A tyrosine flanked by a glutamate and a phenylalanine marks this binding site on an oxidoreductase from an Anaerolineae bacterium. The site also takes in a long helical stretch with an aspartate toward one end and an arginine at the other. The binder is a 70-residue miniprotein.

Target sequence: MSETLYELAGGAAGMQRLASIFYRYVFNDPLMVPLFENPDDDHVGRMALFLGEYFGGPREHTKQRGGFYTAVAVHQPLSISDAQRDRWINYMMAACEEANLPQVVIDAFTPFIYSGAHAAQRNSRNGF

Starting binder: MSELMKLLLSLGFSEKTAKKIVKQAKKKGVDADRIIKKARKRGAYDDIIVMAISSRAFGLPDYFKDLYEN

That tyrosine is the target's Tyr54, met by the binder's fourth helix and the loop after it, and the charged residues are Asp107 and Arg122. All structures here are models, and their binding outcomes are computed rather than measured. Substituted residues always belong to the binder, and the residues they touch belong to the target.

Problem: In the binder's second and fourth helices, Ile21 rests on Pro111, and Phe58 on Asp107, Ala108 and Pro111. What do Ile21→Val and Phe58→Tyr do?

Solution: Predicted affinity rises, and both substitutions are carried forward. Val21 only grazes Pro111, while Tyr58 keeps Asp107 and Ala108. A hydroxyl may suit the aspartate's polar surroundings, but the contacts offer no clear explanation.

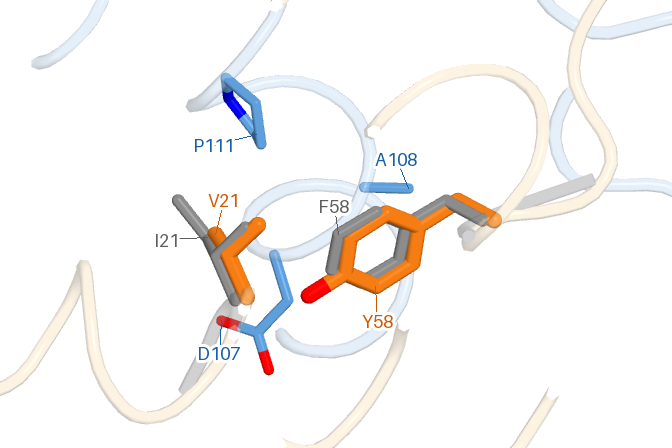
Phe58→Tyr and Ile21→Val by target Asp107, Ala108 and Pro111, with old side chains gray, new ones orange and target residues blue. Dashes in these pictures mark polar contacts in a single prediction; some don't hold up in repeat predictions, and the text doesn't count them.

Problem: In the fourth helix, Ile48 grazes Ala119 and Arg122, and Ser54 touches Pro111. The loop's Leu60 nestles against Leu5, Tyr54, Phe55 and Ala108. How do Ile48→Val, Ser54→Asp and Leu60→Tyr fare?

Solution: Predicted affinity falls. Asp54 and Tyr60 add hydrogen bonds to the target's backbone, but binder Ser55 and Pro61 lose their contacts with target Tyr54. The new bonds may not repay the cost of burying polar groups.

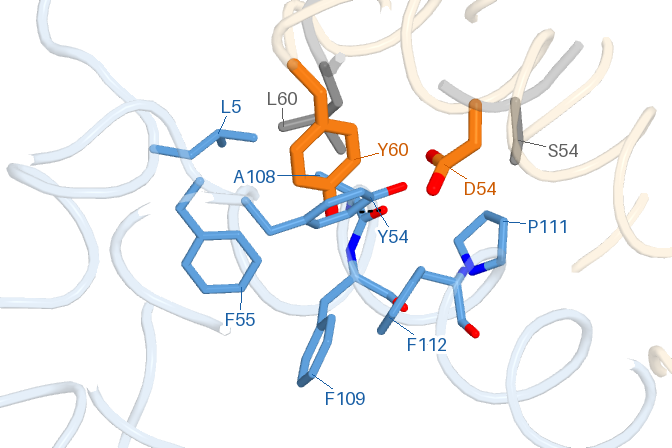
Leu60→Tyr and Ser54→Asp by target Tyr54, Ala108, Phe109 and Phe112.

Problem: Asp47, in the fourth helix, forms a salt bridge with Arg122. Loop residues Pro61 and Tyr63 touch Tyr54, with Tyr63 also reaching Phe68 and Tyr69. What follows from Asp47→Val, Pro61→Glu and Tyr63→Trp?

Solution: Predicted affinity falls sharply. Glu61 pairs with Arg59 and Trp63 hydrogen-bonds to Glu53, but valine cannot keep the Arg122 bridge, a plausible part of the loss.

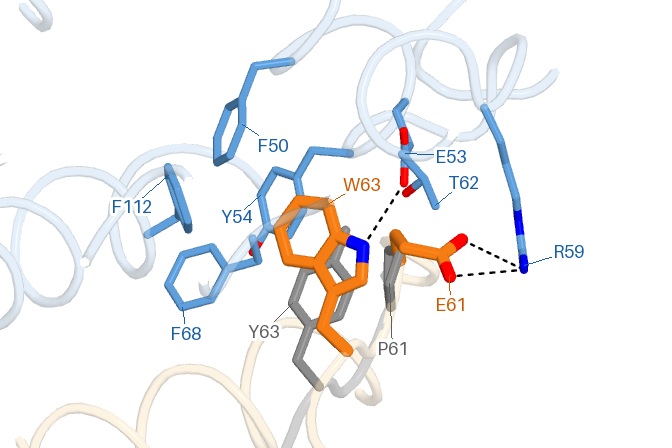
Tyr63→Trp and Pro61→Glu by target Glu53, Tyr54, Arg59 and Phe68.

Problem: Ser54 sits against Pro111, and Leu60 in the hydrophobic patch around Phe55. What happens with Ser54→Phe and Leu60→Phe?

Solution: There is a large fall in predicted affinity. The model cannot place the binder reliably, so crowding by the two rings is only a guess.

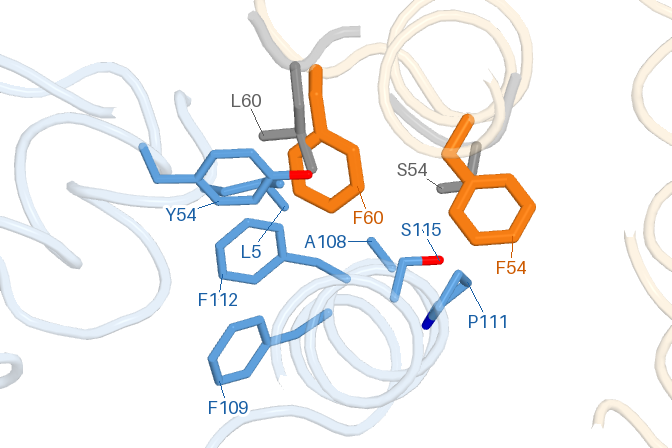
Leu60→Phe and Ser54→Phe by target Leu5, Tyr54 and Pro111.

Problem: Leu60 and Tyr63 both lean on target Tyr54. How does the loop take Leu60→Lys and Tyr63→Leu?

Solution: Predicted affinity falls. Lys60 gives up Phe55 and Ala108, Leu63 keeps only Phe68, and binder Ser55 loses its hydrogen bond to Tyr54. A charge probably suits this oily patch poorly.

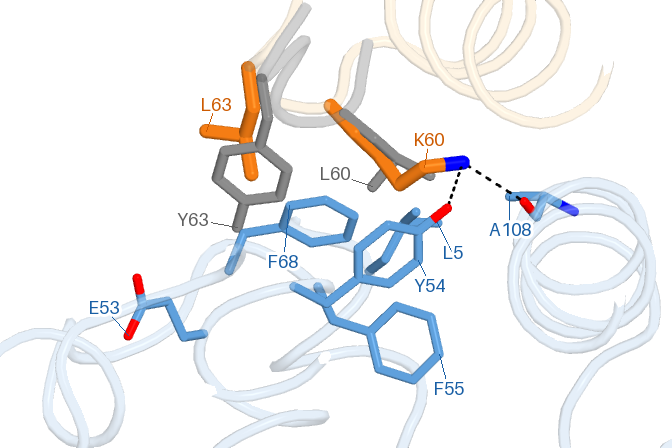
Leu60→Lys and Tyr63→Leu by target Tyr54, Phe55 and Phe68.

Problem: Leu11, in the first helix, touches Ser115 and His118. Ser54 meets Pro111, and Tyr58 covers Asp107 and Ala108. What about Leu11→Met, Ser54→Lys and Tyr58→Phe?

Solution: Predicted affinity falls steeply, and no dependable binding arrangement emerges. Phe58 is accommodated in the starting design, so suspicion leans toward another bulky residue at position 54, though nothing isolates it.

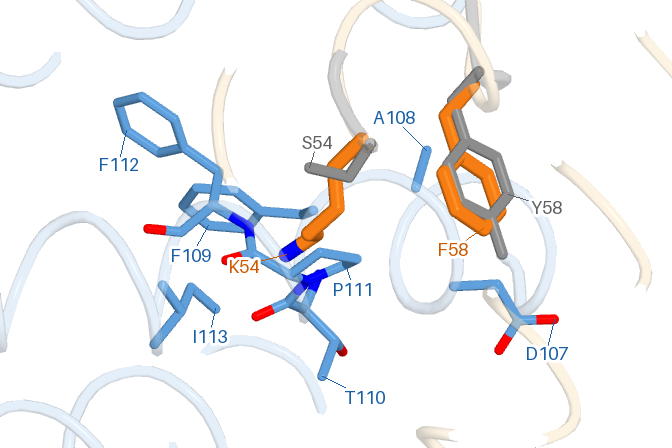
Tyr58→Phe and Ser54→Lys, laid onto the earlier design's pose, by target Asp107, Ala108 and Pro111.

Problem: Tyr58 and Leu60 share Ala108, with Leu60 extending to Leu5, Tyr54 and Phe55. Where do Tyr58→Trp and Leu60→Val lead?

Solution: They lead to a fall in predicted affinity. Trp58 adds Pro111, but Val60 touches only Tyr54, and binder Ser55 again loses its hydrogen bond. Valine seems too short to span the patch.

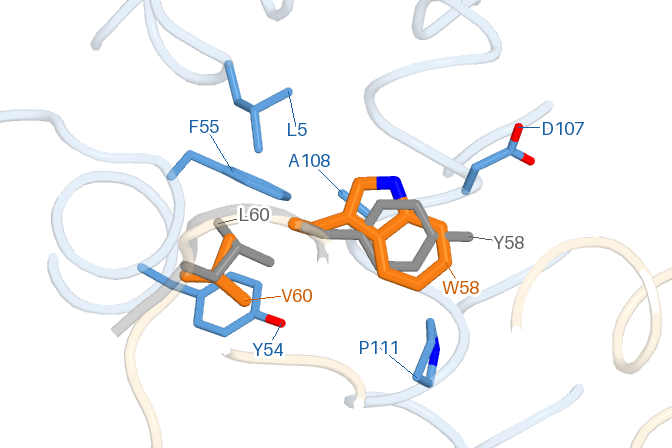
Tyr58→Trp and Leu60→Val by target Leu5, Tyr54, Phe55 and Pro111.

Problem: Loop residue Phe13 covers Thr110, Pro111 and Tyr114, Lys20 pairs with Asp107, and Val50 touches Ser115. What do Phe13→Ser, Lys20→Arg and Val50→Leu do?

Solution: Predicted affinity holds about level, and the best design so far stays. Ser13 keeps only Tyr114, while Arg20 and Leu50 preserve their predecessors' contacts. The ring at position 13 appears dispensable.

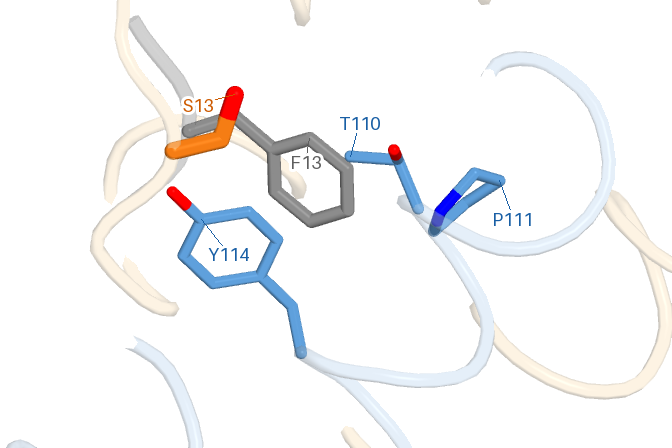
Phe13→Ser by target Thr110, Pro111 and Tyr114.

Problem: Asp47 pairs with Arg122, Ser55 hydrogen-bonds to Tyr54, and Tyr58 lies on Asp107 and Ala108. How do Asp47→Glu, Ser55→Gly and Tyr58→Met fare?

Solution: Predicted affinity falls a long way. Glu47 keeps the bridge and Met58 both neighbours, but Gly55 has no lasting contact. Glycine removes the hydroxyl and may also loosen the helix.

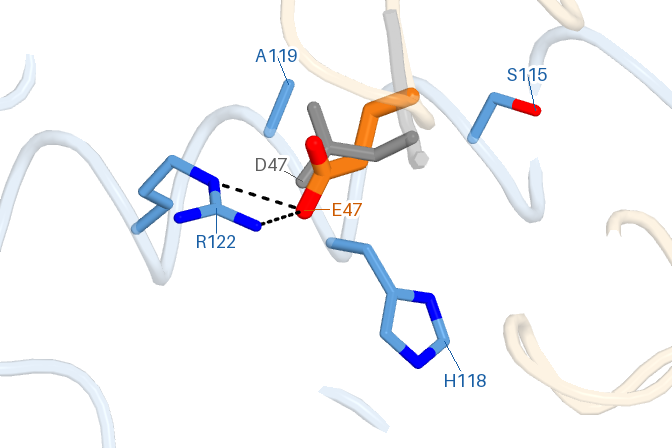
Asp47→Glu by target His118, Ala119 and Arg122.

Problem: Phe13 spans Thr110, Pro111 and Tyr114, Thr17 in the second helix brushes Thr110, and loop residue Lys65 has no stable partner. What comes of Phe13→Met, Thr17→Asp and Lys65→Glu?

Solution: Predicted affinity rises, making this the best design so far. Met13 keeps Pro111 and Tyr114, Asp17 settles against Thr110, and Glu65 stays unengaged. A closer local fit or the more negative charge could contribute, but the three effects cannot be separated.

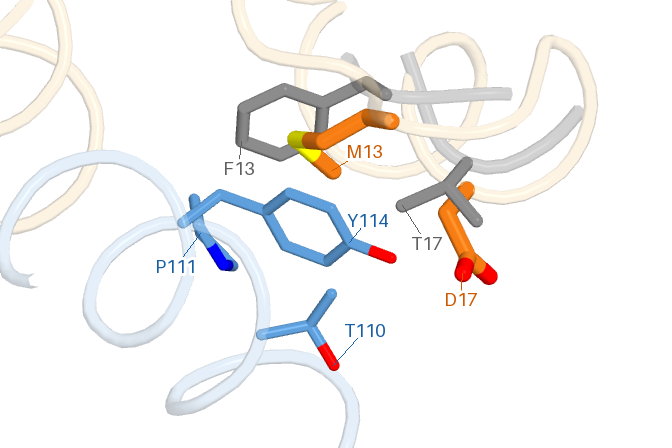
Phe13→Met and Thr17→Asp by target Thr110, Pro111 and Tyr114.

Problem: Ser54 still meets Pro111, and Leu60 now touches Leu5, Tyr54 and Phe55. What is the effect of Ser54→Gly and Leu60→Phe?

Solution: Predicted affinity falls. Phe60 reaches Ala108, but Gly54 leaves Pro111, and binder Pro61 and Tyr63 slip off target Tyr54. The ring may displace the loop, or glycine may weaken the helix.

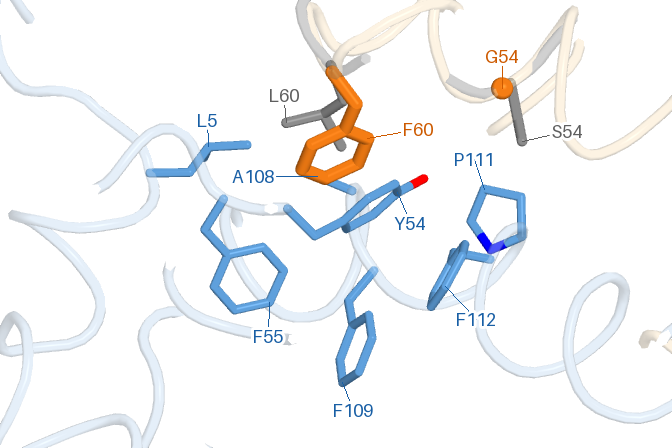
Leu60→Phe and Ser54→Gly by target Tyr54, Ala108 and Pro111.

Problem: In separate loops, Gly12 skims Tyr114, and Phe64 lies among Phe68, Tyr69 and Phe128. What do Gly12→Phe and Phe64→Tyr bring?

Solution: Predicted affinity hardly moves, and neither is kept. Phe12 finds Arg85, while Tyr64 merely brushes Tyr69. A gain may offset a loss, or neither may matter much.

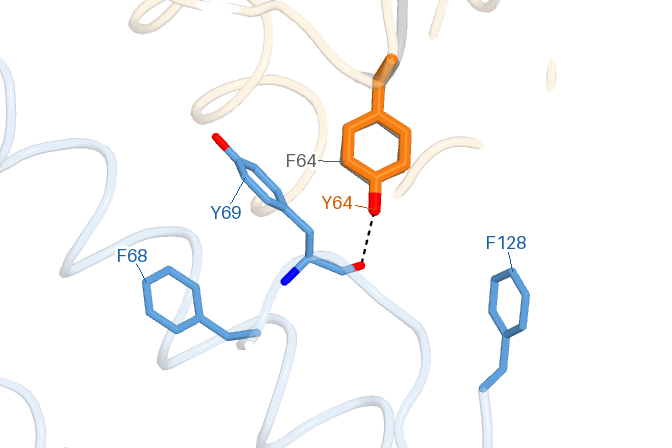
Phe64→Tyr by target Phe68, Tyr69 and Phe128.

Problem: Tyr63 touches Tyr54 and Phe68 and hydrogen-bonds through its backbone to Tyr69, beside Phe64's aromatic contacts. What if Tyr63→Phe accompanies Phe64→Tyr?

Solution: Again predicted affinity is about unchanged, and the pair is left behind. Phe63 retains only Tyr54, and Tyr64 grazes Tyr69, suggesting that the loop's contacts around Phe68 are secondary.

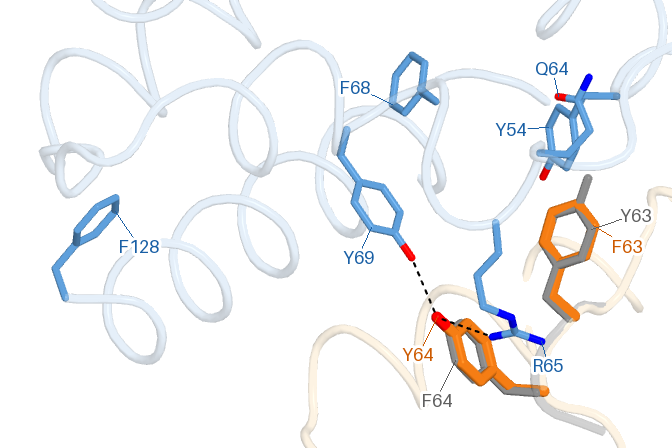
Tyr63→Phe and Phe64→Tyr by target Tyr54, Phe68 and Tyr69.

Problem: Leu11 and Asp47 share Ser115 and His118, Asp47 also meets Ala119 and Arg122, and Tyr58 covers Asp107 and Ala108. How do Leu11→Ala, Asp47→Glu and Tyr58→Arg fare?

Solution: The fall in predicted affinity is large. Ala11 makes only a backbone hydrogen bond to His118, Glu47 keeps the bridge but leaves Ser115, and Arg58 touches Asp107 without forming a salt bridge. Lost packing at position 11 is one likely contributor.

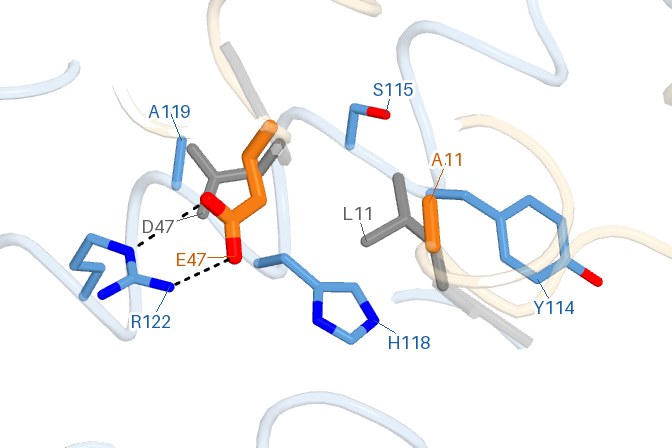
Asp47→Glu and Leu11→Ala by target Ser115, His118 and Arg122.

Problem: With Leu11 against His118 and Asp47 paired with Arg122, what follows from Leu11→Asn and Asp47→Gly?

Solution: Predicted affinity falls heavily. Asn11 holds His118 only through its backbone, and Gly47 just skims Ser115. Losing hydrophobic packing and the salt bridge together probably undermines this end of the interface.

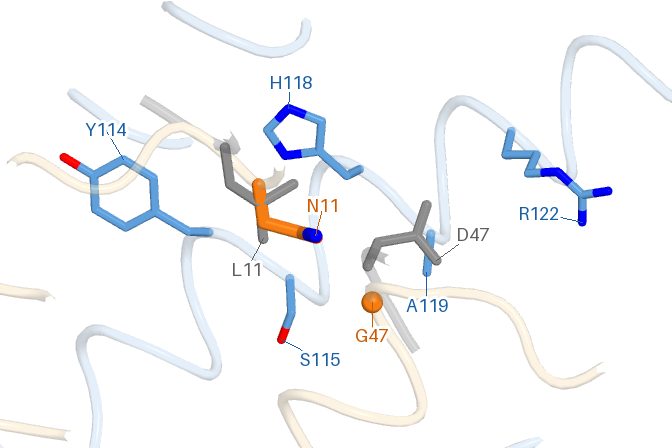
Leu11→Asn and Asp47→Gly by target Ser115, His118 and Arg122.

Problem: Asp47 faces Arg122, and Phe64 meets Phe68, Tyr69 and Phe128. What do Asp47→Arg and Phe64→Val do?

Solution: Predicted affinity falls. Arg47 lies along His118 and Ala119 but brings a positive charge close to Arg122, while Val64 disengages. Repulsion is the likelier cause, since earlier trials shed most of Phe64's contacts at little apparent cost.

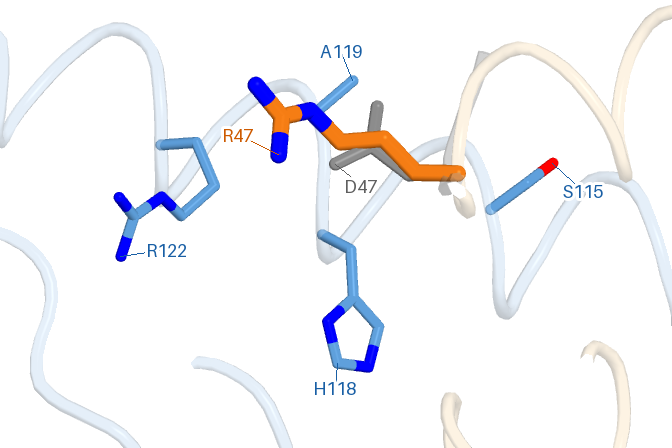
Asp47→Arg by target His118, Ala119 and Arg122.

The best design overall comes from the tenth trial and carries Phe13→Met, Thr17→Asp, Ile21→Val, Phe58→Tyr and Lys65→Glu. Its predicted affinity exceeds that of the starting binder, and its interface is modelled with confidence.

Final binder: MSELMKLLLSLGMSEKDAKKVVKQAKKKGVDADRIIKKARKRGAYDDIIVMAISSRAYGLPDYFEDLYEN

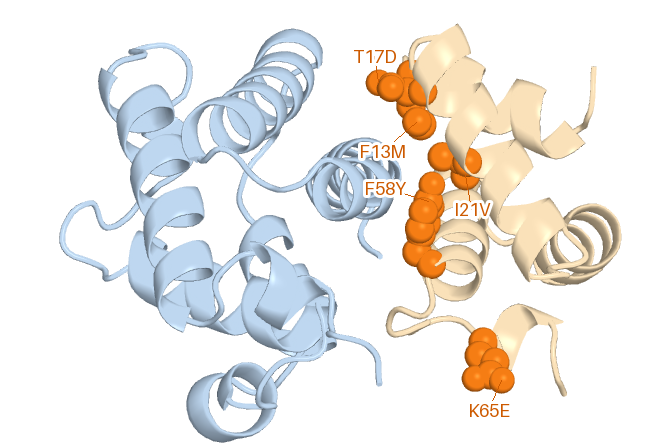
The whole final complex, with the target pale blue, the binder pale orange and side chains that differ from the start as orange spheres.

Every trial combines substitutions, so the lessons for single positions are inferences. Along the target's helical stretch, the predictions favor a binder with a short acidic Asp47 opposite Arg122, a hydrophobic Leu11 on His118, a small Ser54 against Pro111, and Tyr58 plus a positive residue at position 20 beside Asp107. Met13, Asp17 and Val21 suit the surface around target Thr110 and Pro111. Around target Tyr54, the predictions favor the binder's Ser55 hydroxyl, a medium aliphatic Leu60 and a tyrosine or phenylalanine at position 63, while position 64 looks more forgiving. They weigh against removing or reversing the charge at binder position 47, shrinking 11, putting bulk at 54 or glycine in the fourth helix, and making 60 charged, shorter or aromatic.